# Mutating a helical minibinder against adenosylcobinamide kinase

A serine sits on a helix in the middle of this site on adenosylcobinamide kinase from Bacillaceae, a small polar residue among aromatic and aliphatic neighbours. Toward one side, the surface gives way to a loop and helix rich in charged residues.

Target sequence: MIFISGGVRSGKSSLAEQMAQQMYAEQNASALYYMATTKRNHDKEMNERIKLHQASRSESWITVEEPLYIDDRINELQSHSILLIDCLTVWSSNVLFSENAKLETMVKRVENLVQTAKDKNIAVIFVSNDLNEDIPIKDSGVQEYVFSLEAVHKCVVQLCDQAFQVIAGCPIRWK

Starting binder, 70 residues: SDEEKAERSRRRRNYLNFVMYVFPYSQDGYDLLSDFVEVVENDPDATEDDKKSAEEAKERKEKIKEYLSQ

The two are predicted to dock like this:
């Protein structure tokens, strides 16, 4: 399993897509999945930008939308496949907002996802955002959410074989 | 109850601030703020604090859209 983090416009999604396509070809995998954790677009201008990004993908990609139950959705995917999850940060935010979920629940879903991926021989690539730590956090309510997000990232990195950070288009391997 | 509504509004305010902190100018931030606004505007029990939070989210969405179009 691979974890890739980066900032806005870092190139993290392009790197993740390239790695997934390479693994798909090298492993002769059954399918190449893109799991979107964001919901549908909300205005025309943003819709056009997303269509342009999707049009650049090869025709081998199968897109699946799952904002909350990534651990259940992976059960519906073919065994011996490649799965790109974009992204953990948004997924974590969705769960925190929609379910008022505890960190333990979020960690359990990640663990279940990883176990299912192992059982089905699905190679997973996680994409996430770097946290903006340049501004001090003074609100205890915000600190609690950030703590939960950081704990999810730590859990995922511990379970992954490789971890990368993309800075200005340059991947830096951490694991 | 009124207490439950007030606690929910406090959690919504904290979430809004969290999103704006973690996703200052990104497509992901824009999408999460859009979801927040949708939940509040479709909530018949939305408090005045919820409505203020939704208006702040809309203002941030416009700033994000402007930034991303550069």

The serine is the target's Ser93. The binder's first helix lay against it and the target's Tyr145, while its second reached toward the charged region around Arg40 and Asp43. All structures and binding effects here were computed rather than measured, so however plausible, they remain predictions. Each mutant was built from and compared with the parent, meaning the best design up to that point. Mutated positions always belong to the binder.

## Val39 to Met and Lys65 to Leu

With Val39 to Met and Lys65 to Leu, the predicted change in binding was a decrease. In the parent, Val39 rested on the target's Phe97, and Lys65, in the third helix, lay against its Glu45. The mutant could not be placed reliably, so its contacts were unknown. Losing a positive charge beside an acidic residue may have cost something, as may the longer methionine. The starting design remained the parent.

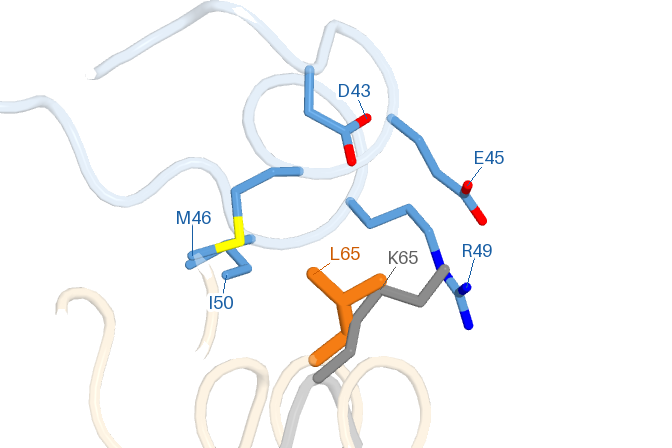
Lys65 to Leu near the target's Asp43, Glu45 and Arg49, with the old side chain gray, the new one orange and target residues blue. These views use one predicted model apiece and draw its polar contacts as dashes; some don't hold up in repeat predictions, and the text doesn't count them.

## Phe18 to Asn and Val22 to Ser

Under Phe18 to Asn and Val22 to Ser, predicted binding was severely impaired. Phe18 had nestled among the target's Ser93, Tyr145, Val146 and Leu149, with Val22 grazing the same patch. No dependable pose emerged for the mutant, which was dropped. Smaller polar side chains probably left this largely hydrophobic surface poorly covered.

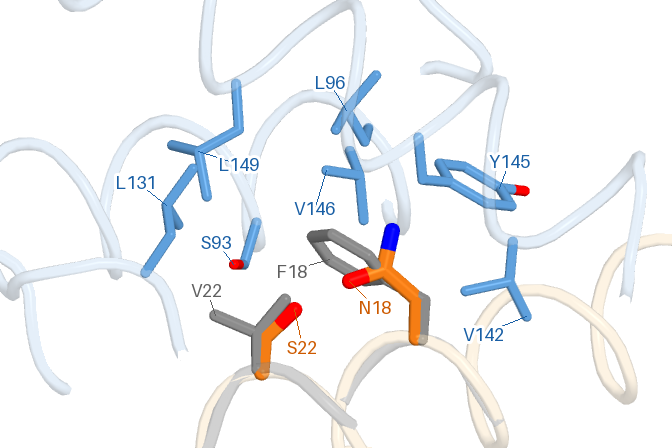
Phe18 to Asn and Val22 to Ser, laid onto the parent's pose near the target's Ser93, Tyr145, Val146 and Leu149.

## Gln27 to Glu and Asp35 to Asn

Consider Gln27 to Glu with Asp35 to Asn, a pair predicted to help binding. Both positions actually loosened their contacts. Glu27 only brushed the target's Met46, where glutamine had packed, and Asn35 lacked the aspartate's hydrogen bond to the target's His42. Elsewhere, the binder's Asp28 gained a salt bridge to the target's Arg40, and its Phe23 settled on the target's Val90. Any benefit may therefore have been indirect. This mutant became the parent.

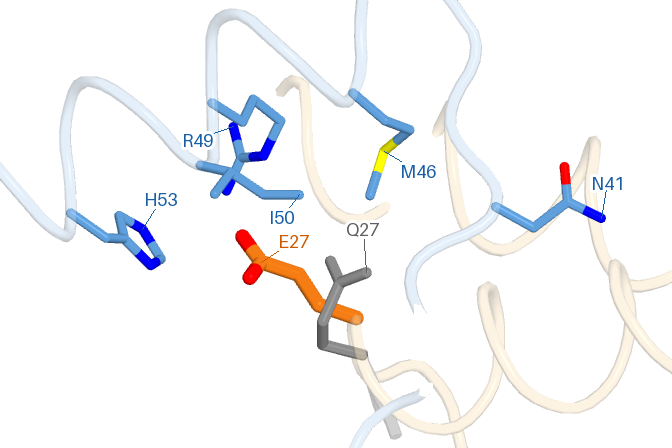
Gln27 to Glu near the target's Met46, Arg49 and Ile50.

## Tyr15 to Ile and Leu32 to Val

Against the parent, Tyr15 to Ile with Leu32 to Val likely lost heavily on predicted binding. Tyr15 had spanned the target's Ser93, Phe97 and Tyr145, and Leu32 had also leaned on Ser93. The mutant's placement was too uncertain to read. Both replacements were smaller and beta-branched, so they plausibly lacked the reach and suited their helices less well. Neither was kept.

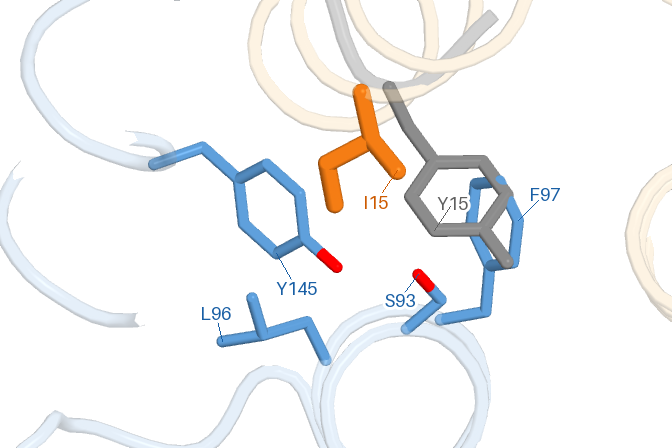
Tyr15 to Ile beside the target's Ser93, Phe97 and Tyr145.

## Arg11 to Ser and Lys65 to Arg

The model estimated that Arg11 to Ser with Lys65 to Arg left binding about the same. Ser11 lost the backbone hydrogen bond that linked Arg11 to the target's Tyr145. Arg65 traded the lysine's salt bridge with the target's Asp43 for one with Glu45, but came close to the like-charged Arg49. Either both positions tolerated these changes or their effects cancelled. The parent stayed.

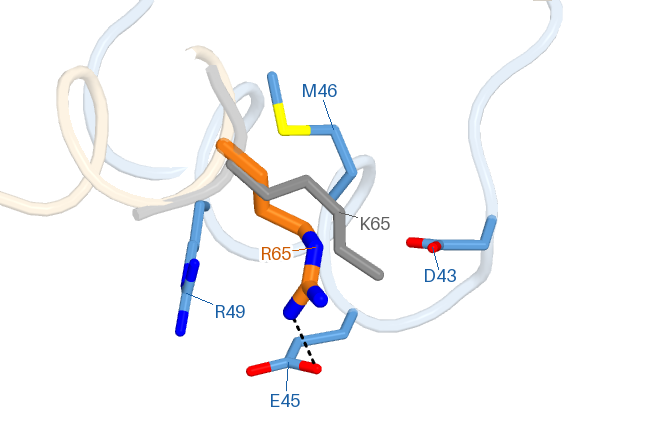
Lys65 to Arg among the target's Asp43, Glu45, Met46 and Arg49.

## Asp28 to Asn and Glu38 to Gln

In silico, Asp28 to Asn with Glu38 to Gln lowered the expected affinity. Asp28 had hydrogen-bonded to the target's Thr38 and paired with its Arg40, whereas Asn28 retained only the packing on Val90. Position 38 lost its faint touch on the target's Asn41. Removing negative charge near a basic stretch of loop was a plausible cause, and the mutant was set aside.

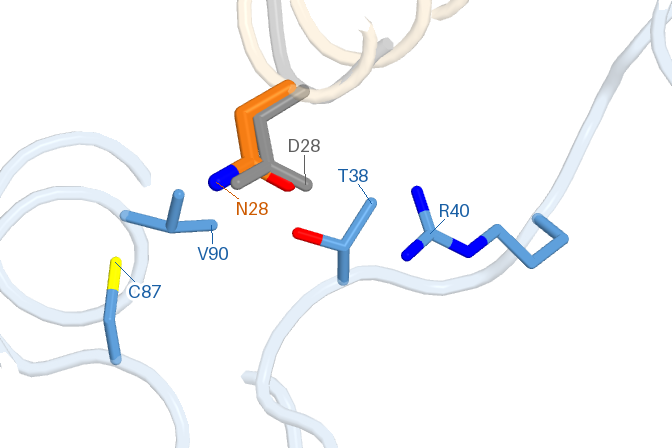
Asp28 to Asn near the target's Thr38, Arg40 and Val90.

## Tyr30 to Leu and Tyr67 to Gln

For Tyr30 to Leu with Tyr67 to Gln, the predicted change in binding was essentially none. Leucine packed on the target's Met46 as tyrosine had, while Gln67 gave up a hydrogen bond and packing with the target's Arg9. The binder's Asp28 and Asp31 also lost their salt bridges to the target's Arg40, which suggested that those bridges were not decisive. The parent was retained.

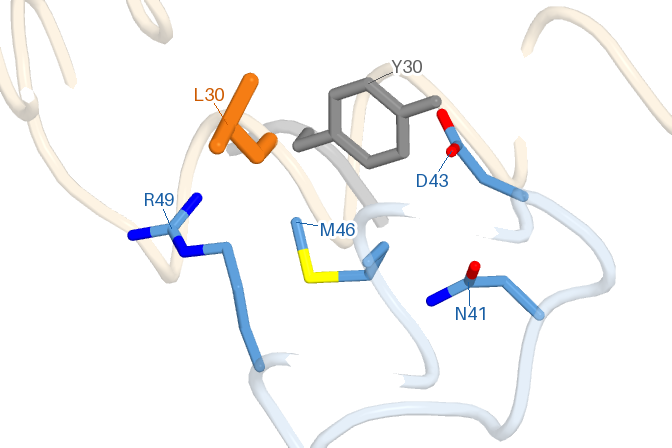
Tyr30 to Leu near the target's Asp43, Met46 and Arg49.

## Arg11 to Tyr and Val39 to Ile

With Arg11 to Tyr and Val39 to Ile, modelled binding was impaired. Ile39 still met the target's Phe97, while Tyr11 lost the backbone hydrogen bond to its Tyr145. The serine mutant had lost that bond without a net penalty, so the cause more likely lay elsewhere. The binder's Tyr15 came off Tyr145 and its Leu32 came off the target's Ser93, hinting that the new side chains disturbed the central fit. The pair was discarded.

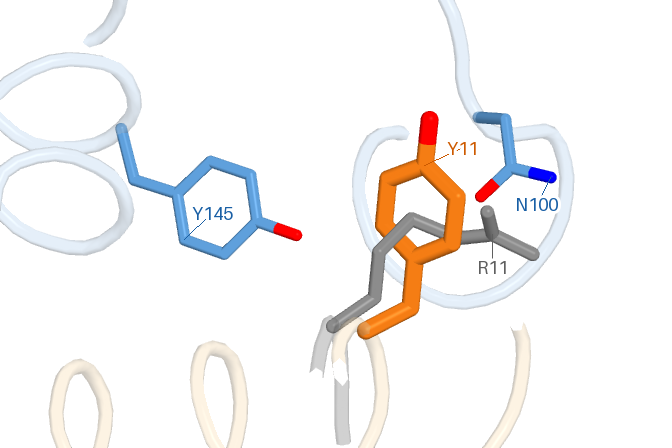
Arg11 to Tyr near the target's Asn100 and Tyr145.

## Arg12 to Trp and Phe18 to Tyr

Next came Arg12 to Trp with Phe18 to Tyr, which was predicted to help binding. Arg12 had made no lasting contact, but tryptophan packed against the target's Phe97. Tyr18 kept a ring on the target's Tyr145 and Val146 and added a hydrogen bond to Ser93. A hydroxyl at the tip of an aromatic ring seemed well suited to a serine in hydrophobic surroundings, although either mutation could have supplied the gain. Both were carried forward, despite the loss of the Asp28 salt bridge.

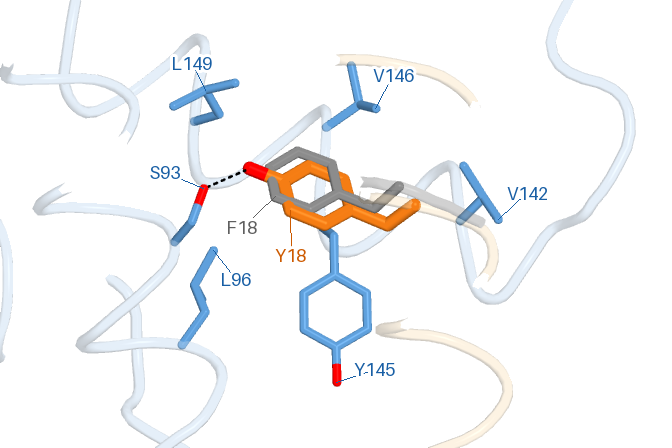
Phe18 to Tyr among the target's Ser93, Tyr145, Val146 and Leu149.

## Met20 to Lys and Ser26 to Thr

Compared with the parent, Met20 to Lys with Ser26 to Thr likely won on predicted binding. Neither residue at position 20 held any contact with the target, and Thr26, in the loop after the first helix, lay on the target's Val8 as serine had. The binder's Phe23 regained its packing on the target's Val90. Threonine's extra methyl may have suited Val8, but the contacts explained little. This mutant became the parent.

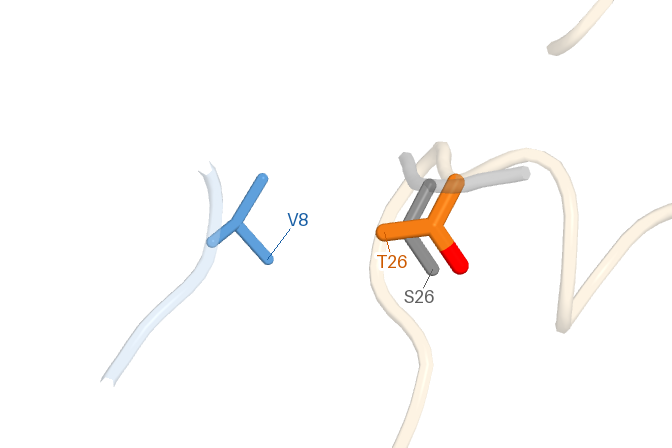
Ser26 to Thr beside the target's Val8.

## Trp12 to Tyr and Leu32 to His

The model estimated that Trp12 to Tyr with Leu32 to His greatly diminished binding. Tyr12 still reached the target's Phe97, and His32 touched its Asn94 as well as Ser93. However, the binder's Tyr15 lost both its packing on Ser93 and its hydrogen bond to that residue's backbone. A polar ring at position 32 may have displaced Tyr15, though the smaller ring at position 12 could also have contributed. The parent stayed.

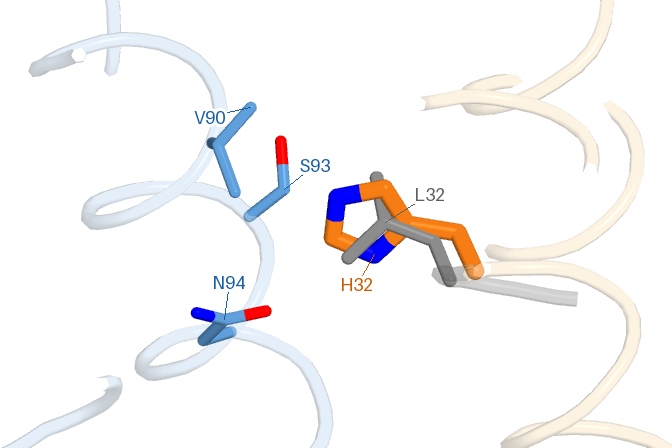
Leu32 to His near the target's Val90, Ser93 and Asn94.

## Asn17 to Asp and Tyr18 to Val

In silico, Asn17 to Asp with Tyr18 to Val sharply lowered the expected affinity. Asp17 put a negative charge near the target's Asp139, which asparagine had only skimmed. Val18 packed on the target's Val142 and Tyr145 but no longer reached Ser93 or Val146, and the binder's Tyr15 lost its hydrogen bond too. Repulsion and an underfilled pocket were both plausible causes. Neither mutation was kept.

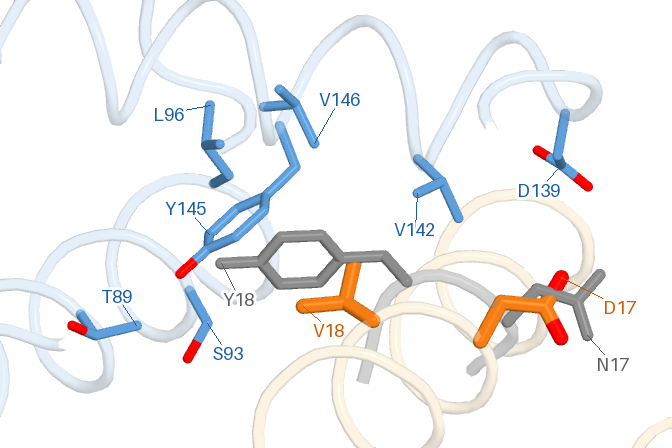
Asn17 to Asp and Tyr18 to Val near the target's Ser93, Asp139, Val142 and Tyr145.

## Asn14 to Trp and Tyr15 to Asn

For Asn14 to Trp with Tyr15 to Asn, the predicted change in binding was a large decrease. Trp14 kept the packing on the target's Gly141 and Tyr145 and added a hydrogen bond to Asp139. Asn15 could hydrogen-bond to the target's Ser93 and touch Phe97, but no longer packed on Ser93 or Tyr145, and the binder's Tyr18 lost its bond to Ser93. New hydrogen bonds apparently could not stand in for the ring at position 15. The mutant was dropped.

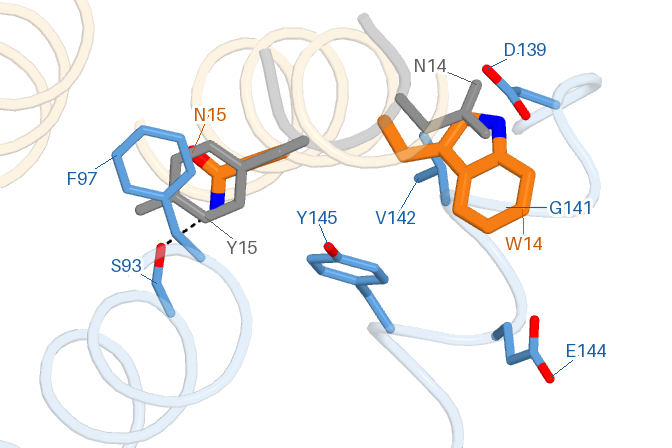
Asn14 to Trp and Tyr15 to Asn near the target's Ser93, Phe97, Asp139 and Tyr145.

## Pro24 to Gly and Tyr30 to Arg

Under Pro24 to Gly and Tyr30 to Arg, predicted binding was improved. Tyr30 had hydrogen-bonded to the target's Asp43 and packed on Met46. Arg30 instead formed a salt bridge with Glu45, despite the nearby Arg49. The binder's Asp31 took over the Met46 contact and paired with Arg49, so adjacent opposite charges on the binder matched a pair on the target. Position 24 stayed clear of the target, though glycine may have let the loop adjust. Both mutations were carried forward.

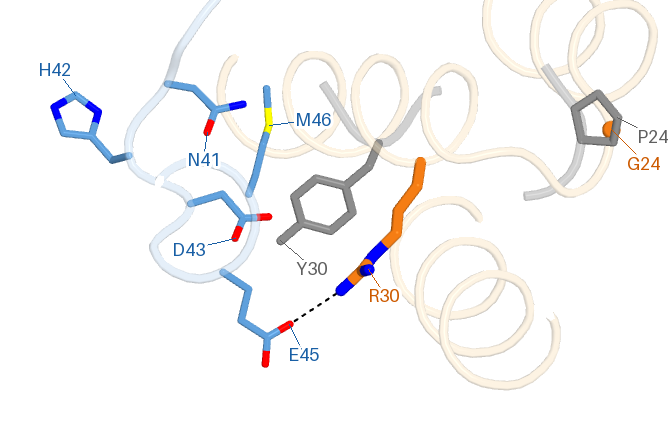
Pro24 to Gly and Tyr30 to Arg, with the target's Asp43, Glu45 and Met46.

## Tyr15 to Leu and Tyr18 to Glu

Now consider Tyr15 to Leu with Tyr18 to Glu, which was predicted to hurt binding badly. Both tyrosines had hydrogen-bonded to the target's Ser93 and packed on its Tyr145. Without them, no credible pose was found. Leucine had no hydroxyl to offer, and glutamate would presumably have been costly to bury beside the target's Val146 and Leu149. The parent stayed.

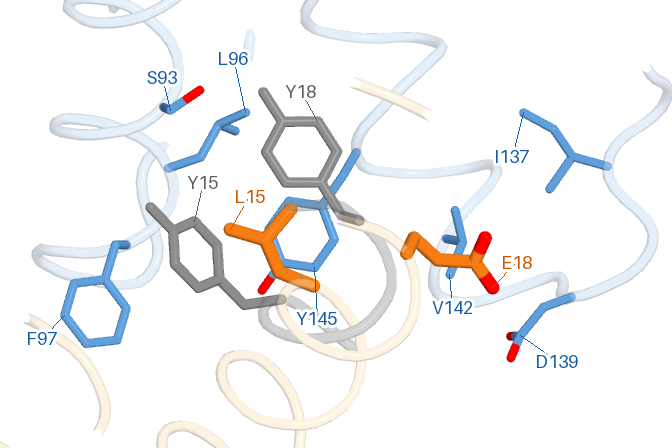
Tyr15 to Leu and Tyr18 to Glu, laid onto the parent's pose near the target's Ser93, Phe97 and Tyr145.

## The resulting design and its site

The best design overall carried Arg12 to Trp, Phe18 to Tyr, Met20 to Lys, Pro24 to Gly, Ser26 to Thr, Gln27 to Glu, Tyr30 to Arg and Asp35 to Asn. It was predicted to bind far better than the starting design, with a confidently modelled interface.

Final sequence: SDEEKAERSRRWRNYLNYVKYVFGYTEDGRDLLSNFVEVVENDPDATEDDKKSAEEAKERKEKIKEYLSQ

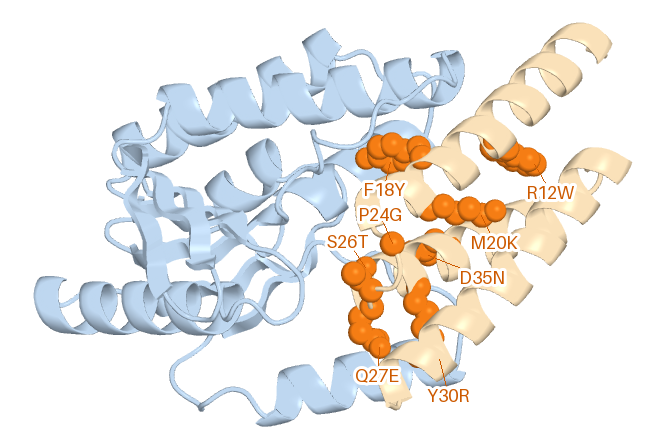
The final complex, with the target pale blue, the binder pale orange and side chains that differ from the start as orange spheres.

Because mutations came in pairs, the preferences at single positions were inferred. The predictions favored tyrosines at binder positions 15 and 18, with their rings on the target's Tyr145 and neighbouring hydrophobic residues and their hydroxyls bonded to Ser93. Around them, they favored hydrophobic support from Leu32 on Ser93, Phe23 on Val90, and Trp12, Phe36 and Val39 on Phe97. At the polar edge, they favored complementary charges, with positive side chains at positions 30, 61 and 65 facing the target's Glu45 and Asp43, and acidic ones at 27 and 31 facing its Arg49. Keeping Asp28 was also favored, though individual salt bridges seemed replaceable.

The predictions argued most strongly against losing either central aromatic ring, since every mutant that did so fared far worse. They also cautioned against valine or histidine at position 32, larger residues at 39, and a negative charge next to the target's Asp139.